Client: The target is a thioredoxin-like fold domain-containing protein from Geomicrobium. The site mixes glutamates, tyrosines and a glycine-rich loop. How does a nanobody satisfy charges, rings and exposed backbone all at once?

Target sequence: MIAELSEQQFNEYERGYVLVVSPFCYTCQIAERFVYEASKVCGIEGSVYKINLQLTKHVAEKEQIMSVPTLLYKDGEHRERLVTMKSVLNVVHWMSAREEEH

Starting nanobody: QVQLVESGGGLVQAGGSLRLSCAASGRTRSIHFIGWFRQAPGKEREIVGAINWVVGTTYYADSVRGRVTISRDYAQNTVYLQMNSLKPEDTAVYYCAASLGRRLALVFLAGYYQYWGQGTQVTVSS

Predicted starting complex, target first:
């Protein structure tokens, strides 16, 4: 399963993946499964996280989150995001491109 | 960029307990894993356990499972290794190390870690 970050942990987390979800969001449940399985394929299981937008309301504004689910990649101030997660392979492709950056 | 300093080592009787500290400084937000390693005289450096710096999940070598606990203090940028029921074979120099990598499968490998402390001696007498 994917570990949930507090707002403070999110703000301190400098580099990596965060899945942005909301309660009562069926597509978020599907996305979480895709992201979890993709993380195993990419060899980063246990090193991808999620945030619950209801508990981290300032994150939505600060990060300009317009929809859920959104898979966010953070690298310092740099941001990349995937808003359409069609399959495990779709997420694997997206994650792999970022992991090859070194 | 990341500096690590261990402390808390010393002489302790078998069956006793000891708590080691690893203070991190520099670019600590870039750390993903902290590992505790040890090296006994004449032996190769071996993993004791690791902690996910971000969320605090811990992982332990089988040789010490049940006798050690790794924890993190967010405010102090410090990781702890609590060791209980110490045995003479636990005598070693203990190192903390930091990795910026995200690969959980590699956290038990010393080569995965880029930054190392100088080590602290633990001696367990019978």
């Amino acid at each position: 399963m994917i570990a949930e970050l507090s707002e403070q942990q999110f703000n301190e987390y400098e580099r990596g993946y965060v899945l942005v979800v909301s309660p009562f969001c069926y597509t978020c449940q599907i996305a979480e499964r895709f992201v979890y399985e993709a993380s195993k394929v990419c060899g980063i299981e246990g090193s991808v996280y999620k945030i619950n937008l209801q508990l981290t309301k300032h994150v939505a504004e600060k990060e300009q989150i317009m929809s859920v689910p959104t898979l966010l990649y953070k690298d310092g101030e740099h941001r990349e995001r995937l808003v359409t997660m069609k399959s495990v392979l779709n997420v694997v492709h997206w994650m792999s491109a970022r992991e090859e950056e070194h | 960029q990341v500096q690590l300093v261990e402390s808390g080592g010393g002489l302790v009787q078998a069956g006793g307990s000891l708590r080691l500290s690893c203070a991190a400084s520099g670019r600590t937000r870039s750390i993903h894993f902290i590992g505790w390693f040890r090296q006994a005289p004449g032996k190769e450096r071996e993993i004791v356990g690791a902690i996910n710096w971000v969320v605090g999940t811990t992982y332990y070598a089988d040789s010490v499972r049940g006798r050690v606990t790794i924890s993190r203090d967010y405010a102090q940028n410090t990781v702890y290794l609590q060791m209980n029921s110490l045995k003479p074979e636990d005598t070693a120099v203990y190192y903390c190390a930091a990795s910026l990598g995200r690969r959980l499968a590699l956290v038990f490998l010393a080569g995965y870690y880029q930054y190392w402390g100088q080590g602290t001696q633990v001696t367990v007498s019978s």

Consultant: Carboxylates suit positive partners, backbone needs well-aimed hydrogen bonds, and rings offer surface to lie against, but each contact must repay the water it displaces. All structures and outcomes here are computed, with no affinity measurements behind them. Numbering runs sequentially along each chain, without an antibody scheme. Each candidate is compared with the parent sequence, meaning the best design so far.

Client: Which way does N52S, in the binder's CDR2, shift affinity?

Consultant: Downward; predicted affinity drops. Asn52 hydrogen-bonds to the target's Gly46 backbone and Tyr49, whereas serine finds no stable partner, probably because it is too short. The binder's His32 also loses Tyr49 and Ser47. New contacts nearby, including the binder's Trp53 with the target's Glu12, do not compensate.

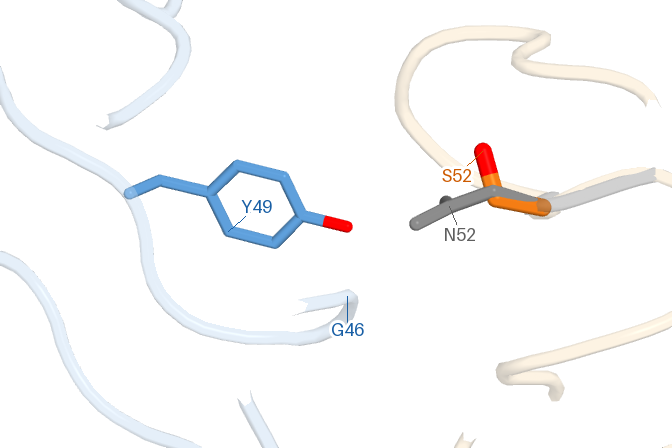
N52S is shown near Gly46 and Tyr49, with the old side chain gray, the new one orange and the target's residues blue. Throughout, dashed lines are the polar contacts of just the one model drawn; the text goes by what most predictions agree on, which may be fewer bonds.

Client: In what direction, if any, does R102Y in CDR3 move binding?

Consultant: Downward, by prediction. Arg102 lies against the target's Gly16, Ile44 and Ser47, bonds to Ser47 through its own backbone, and forms a salt bridge with Glu99. Tyrosine cannot supply that charge, but this candidate has no reliable pose, so its contacts are unknown.

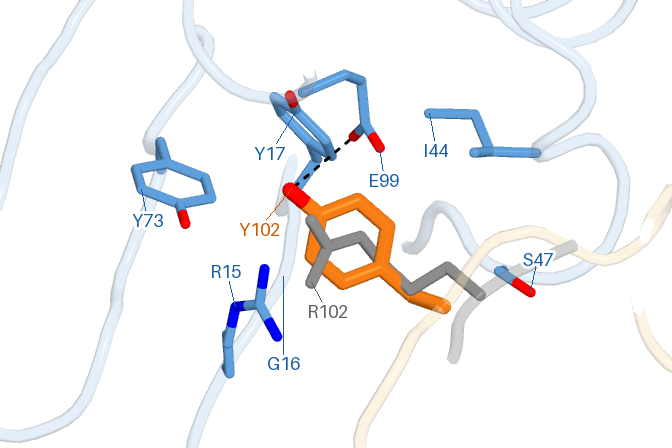
R102Y is shown with the target's Gly16, Ile44, Ser47 and Glu99.

Client: Give me a call on R27S in CDR1: keep, cut or indifferent?

Consultant: Keep; modelled binding improves. Arg27 gives up a salt bridge with the target's Glu14, and serine makes no lasting contact, while the binder's Arg72 gains a salt bridge with Glu12. The new pairing may be worth more than the old. R27S enters the parent sequence.

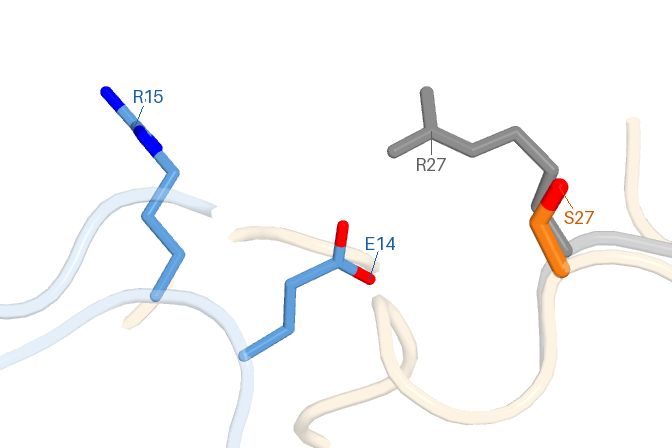
R27S is shown beside the target's Glu14 and Arg15.

Client: What is the impact of R102F on binding strength?

Consultant: Predicted strength falls sharply. Arg102 reaches the target's Glu99, although it sits near the like-charged Arg15. Phenylalanine removes both attraction and repulsion, and cannot be placed with confidence. A rigid, neutral ring seems a poor substitute for a flexible cation.

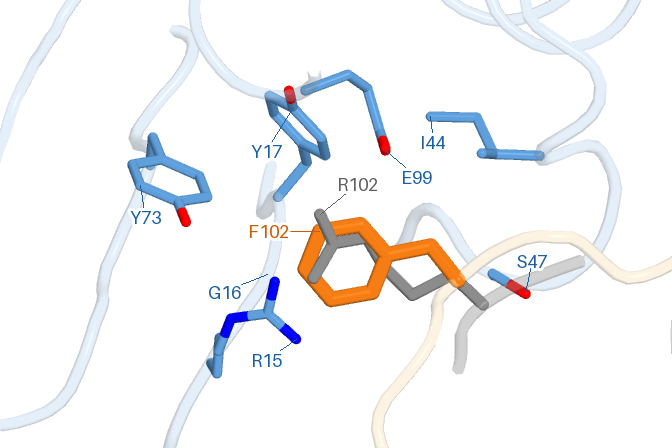
R102F is shown with the target's Arg15, Ile44, Ser47 and Glu99.

Client: Does the R103Y candidate, changed one step along CDR3, bind more tightly than the parent sequence?

Consultant: No; it is expected to bind more weakly. Arg103 hydrogen-bonds to the backbone of the target's Cys42. Tyrosine instead rests against Gly43 and Ile44 and hydrogen-bonds to Glu99. These new contacts apparently cannot replace the backbone bond or the positive charge.

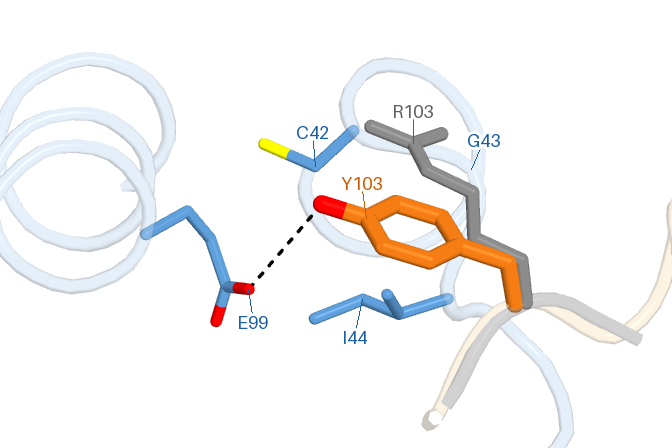
R103Y is shown with the target's Cys42, Gly43, Ile44 and Glu99.

Client: With S30R in CDR1, does the binder hold on as well as before?

Consultant: Yes, and the prediction is better still. Ser30 offers a hydrogen bond to the target's Glu14. Arginine lies along Glu14 and Arg15 and forms salt bridges with both Glu14 and Asp75, which plausibly outweighs the nearby charge of Arg15. The binder's Arg29 also gains a backbone-to-backbone hydrogen bond with Glu14. The parent sequence now carries R27S and S30R.

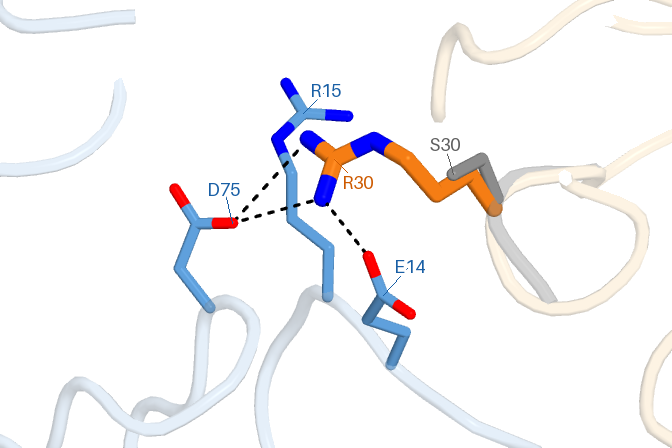
S30R is shown with the target's Glu14, Arg15 and Asp75.

Client: Predict which way R30G shifts affinity.

Consultant: Downward; affinity likely drops. Glycine only grazes the target's Glu14, so both salt bridges vanish, along with the backbone bond from the binder's Arg29. The arginine side chain may help steady its own loop against the target.

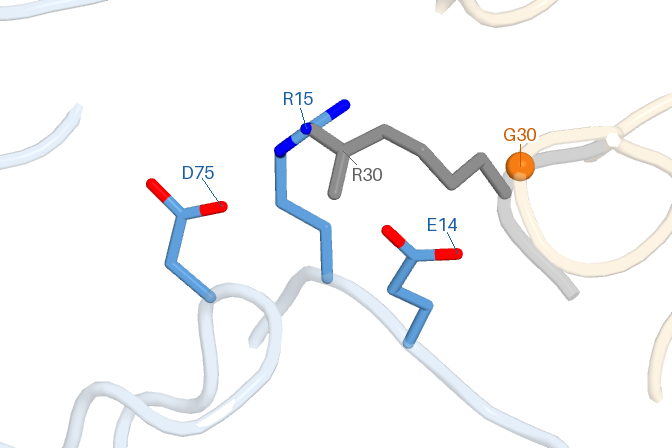
R30G is shown with the target's Glu14, Arg15 and Asp75.

Client: Where, if anywhere, does R103I move binding?

Consultant: Downward in the model. Isoleucine has no side-chain donor to replace arginine's bond to the target's Cys42 backbone, and merely brushes Gly43. As with tyrosine, the loss suggests that this position prefers a long, positive donor to hydrophobic bulk.

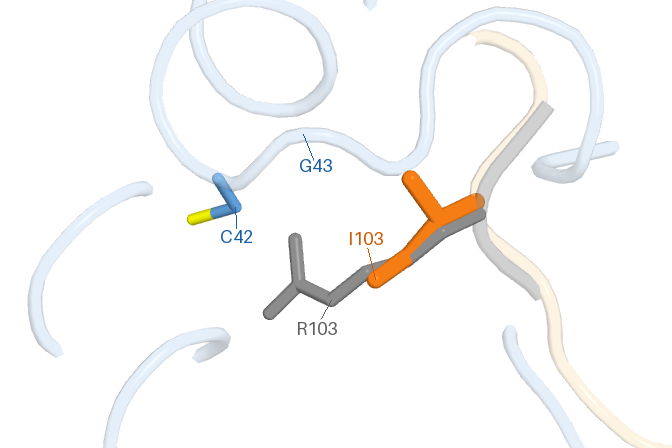
R103I is shown beside the target's Cys42 and Gly43.

Client: Keep, cut or indifferent on H32Y in CDR1?

Consultant: Cut; computed binding worsens. His32 sits against the target's Tyr13, Ser47 and Tyr49 and hydrogen-bonds to Tyr49. Tyrosine retains Tyr13 and Ser47, touches Arg15, and bonds to Tyr13 and the Arg15 backbone, but loses Tyr49. The larger ring may fit awkwardly despite its new bonds.

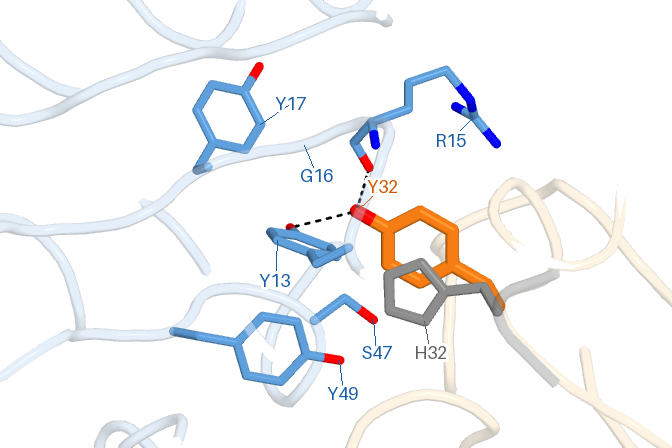
H32Y is shown with the target's Tyr13, Arg15, Ser47 and Tyr49.

Client: What does R102S do to binding strength?

Consultant: Predicted strength decreases greatly. Serine keeps contact with the target's Ile44 but loses the Glu99 salt bridge and the bond to Ser47. The binder's Arg29 loses its backbone bond to Glu14 too. Since a small residue also fares badly, ring bulk alone is unlikely to explain the earlier losses here.

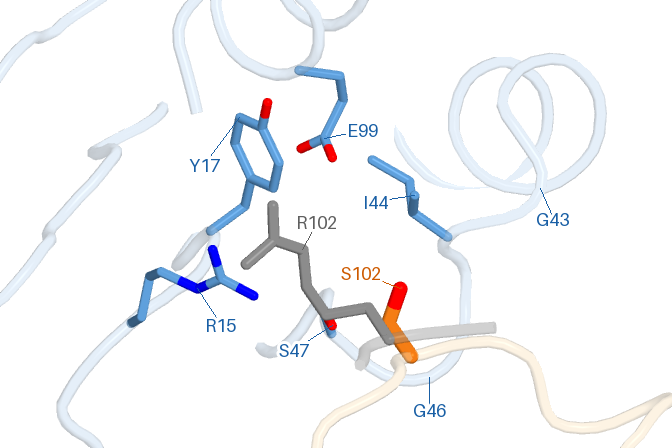
R102S is shown with the target's Ile44, Ser47 and Glu99.

Client: Is the N52D candidate a tighter binder than the parent sequence?

Consultant: No; modelled binding is much weaker. Aspartate still bonds to the target's Tyr49 and presses against it, but loses the Gly46 backbone. It has asparagine's shape without the amide donor, and adds negative charge to an acidic site, both likely costs. The binder's His32 also trades its Tyr49 bond for one to the Arg15 backbone, and Arg29 loses its bond to Glu14.

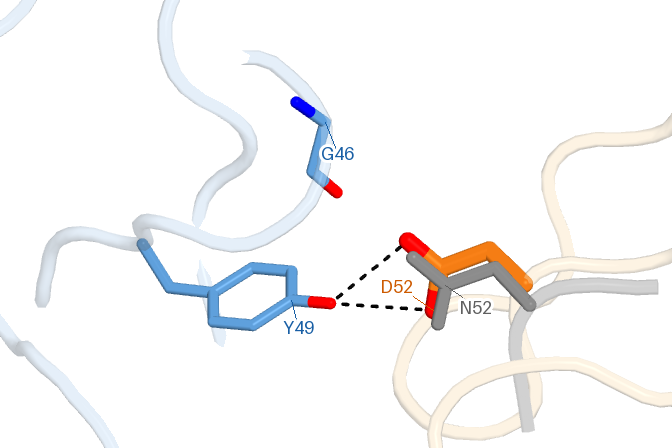
N52D is shown with the target's Gly46 and Tyr49.

Client: Does the binder hold on as well with L104H in CDR3?

Consultant: Yes, about equally well by prediction. Leucine hardly meets the target's Glu45, while histidine leans on it and hydrogen-bonds to its backbone. That bond may only repay the water it displaces. The parent sequence keeps Leu104.

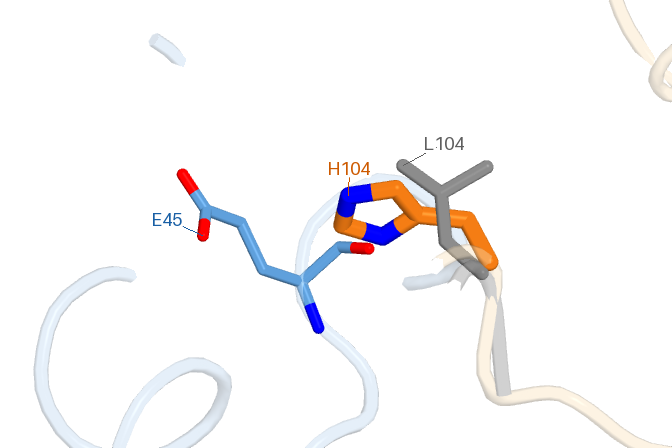
L104H is shown beside the target's Glu45.

Client: In which direction does H32L shift affinity?

Consultant: Neither; affinity is likely unchanged. Leucine stays against the target's Tyr13 but gives up Ser47 and Tyr49, including the hydrogen bond. Histidine's polar contacts therefore seem to bring little net benefit. The edit is not carried forward.

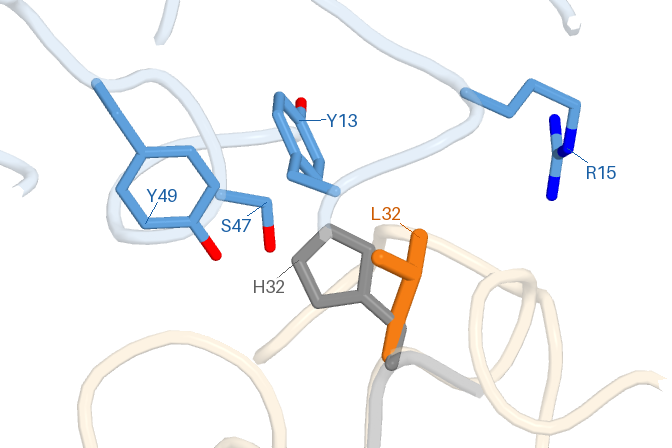
H32L is shown with the target's Tyr13, Ser47 and Tyr49.

Client: Does F33Y, next door in CDR1, move binding either way?

Consultant: No; predicted binding stays put. Phenylalanine only skims the target's Ser47, and the added hydroxyl hydrogen-bonds to it. Meanwhile the binder's His32 loses its Ser47 contact, so the changes may cancel. Phe33 stays.

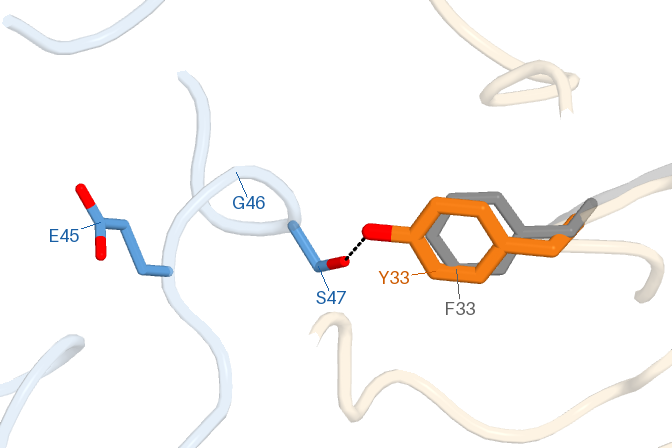
F33Y is shown with the target's Glu45, Gly46 and Ser47.

Client: What is your call on H32N?

Consultant: Keep; binding is predicted to improve. Asparagine loses the target's Ser47 and Tyr49 and scarcely reaches Tyr13, so the contacts do not explain the gain. With tyrosine worse and leucine level, one possibility is that a small polar residue avoids crowding. H32N joins R27S and S30R in the parent sequence.

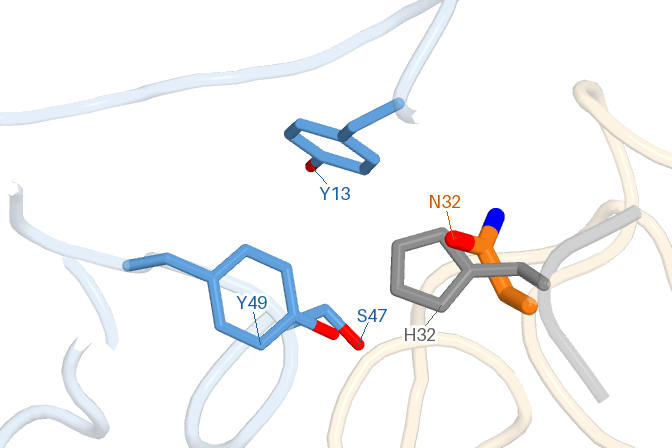
H32N is shown with the target's Tyr13, Ser47 and Tyr49.

Client: How does R29P in CDR1 affect binding strength?

Consultant: Computed strength decreases. Proline keeps the backbone bond to the target's Glu14 and nestles against that residue, but loses arginine's contact with Glu12. Removing a positive charge near these glutamates, or constraining the loop, could account for it.

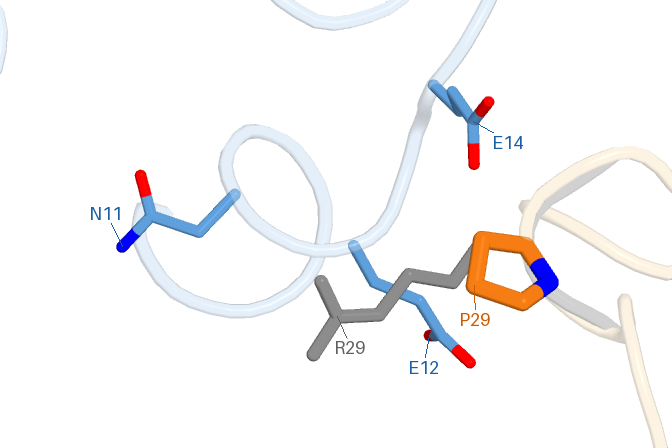
R29P is shown with the target's Asn11, Glu12 and Glu14.

Client: Does R102Q bind the target more tightly than the parent sequence?

Consultant: No; it is predicted to be far weaker. Glutamine preserves the contacts with the target's Ile44 and Ser47, including the backbone bond, and the binder's Leu104 gains contact with Glu45. The Glu99 salt bridge is gone, however, making this the clearest sign that the charge matters.

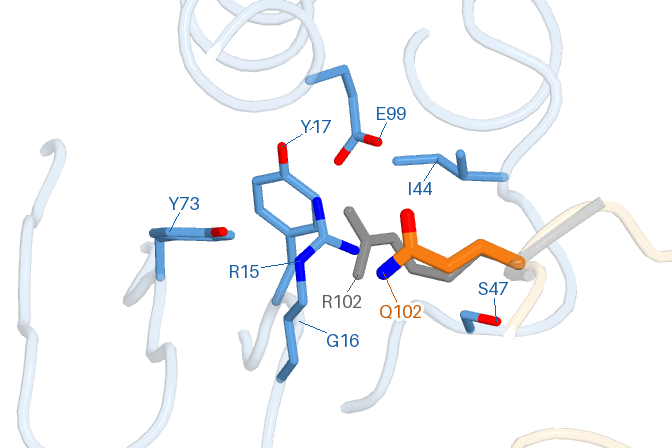
R102Q is shown with the target's Ile44, Ser47 and Glu99.

Client: On the present parent sequence, does the binder hold on as well with N52S?

Consultant: No, it is again expected to hold less well. Serine loses both hydrogen bonds, to the target's Gly46 backbone and Tyr49, and makes only glancing contact with the ring. With His32 already replaced, the cost more plausibly belongs to the missing amide itself.

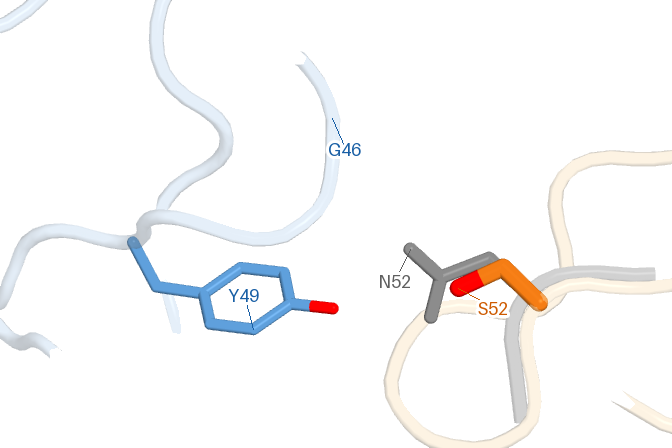
N52S is shown beside the target's Gly46 and Tyr49.

Client: Which way does the reversion R30S shift affinity?

Consultant: Downward; affinity likely falls. Serine hydrogen-bonds to the target's Glu14 but cannot replace the salt bridges with Glu14 and Asp75. The binder's Arg29 loses its backbone bond, as it does with glycine at position 30, and a new contact between the binder's Arg102 and the target's Gly16 does not make up the difference.

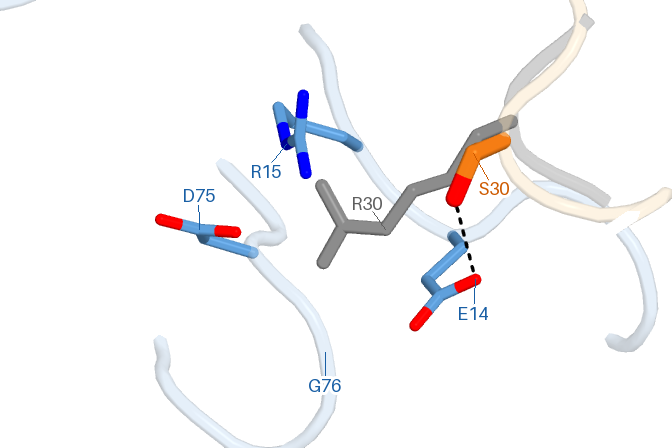
R30S is shown with the target's Glu14, Arg15 and Asp75.

Client: Which design comes out best overall?

Consultant: The one carrying R27S, S30R and H32N, all in CDR1. Its predicted binding is far better than the starting nanobody's, and its interface is modelled with confidence.

Final sequence: QVQLVESGGGLVQAGGSLRLSCAASGSTRRINFIGWFRQAPGKEREIVGAINWVVGTTYYADSVRGRVTISRDYAQNTVYLQMNSLKPEDTAVYYCAASLGRRLALVFLAGYYQYWGQGTQVTVSS

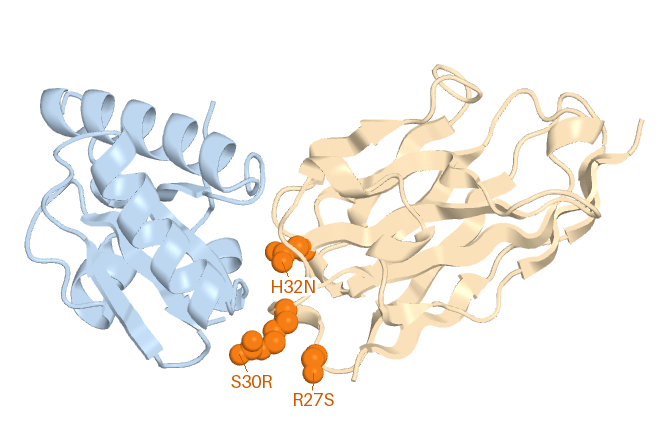
The whole final complex is shown with the target pale blue, the binder pale orange and the side chains that differ from the start as orange spheres.

Client: So what does this target want from a binder?

Consultant: The predictions favor positive charges that reach particular carboxylates: the binder's Arg102 for the target's Glu99, and Arg30 for Glu14 and Asp75, even with the target's Arg15 close to both. They also favor Asn52, whose amide links the target's Gly46 backbone and Tyr49. Arginine is preferred at binder position 29, beside Glu12, and at 103, although its bond to Cys42 is not among the final design's main contacts. The binder's Val54 and Val55 cover the target's Tyr49, and Tyr74 bonds to Gln9, but these positions are untested.

Small polar residues suit binder positions 27 and 32, while the extra hydrogen bonds at 33 and 104 bring no predicted gain. The changes to avoid are neutral replacements at 30, 102 or 103, serine or aspartate at 52, proline at 29 and tyrosine at 32.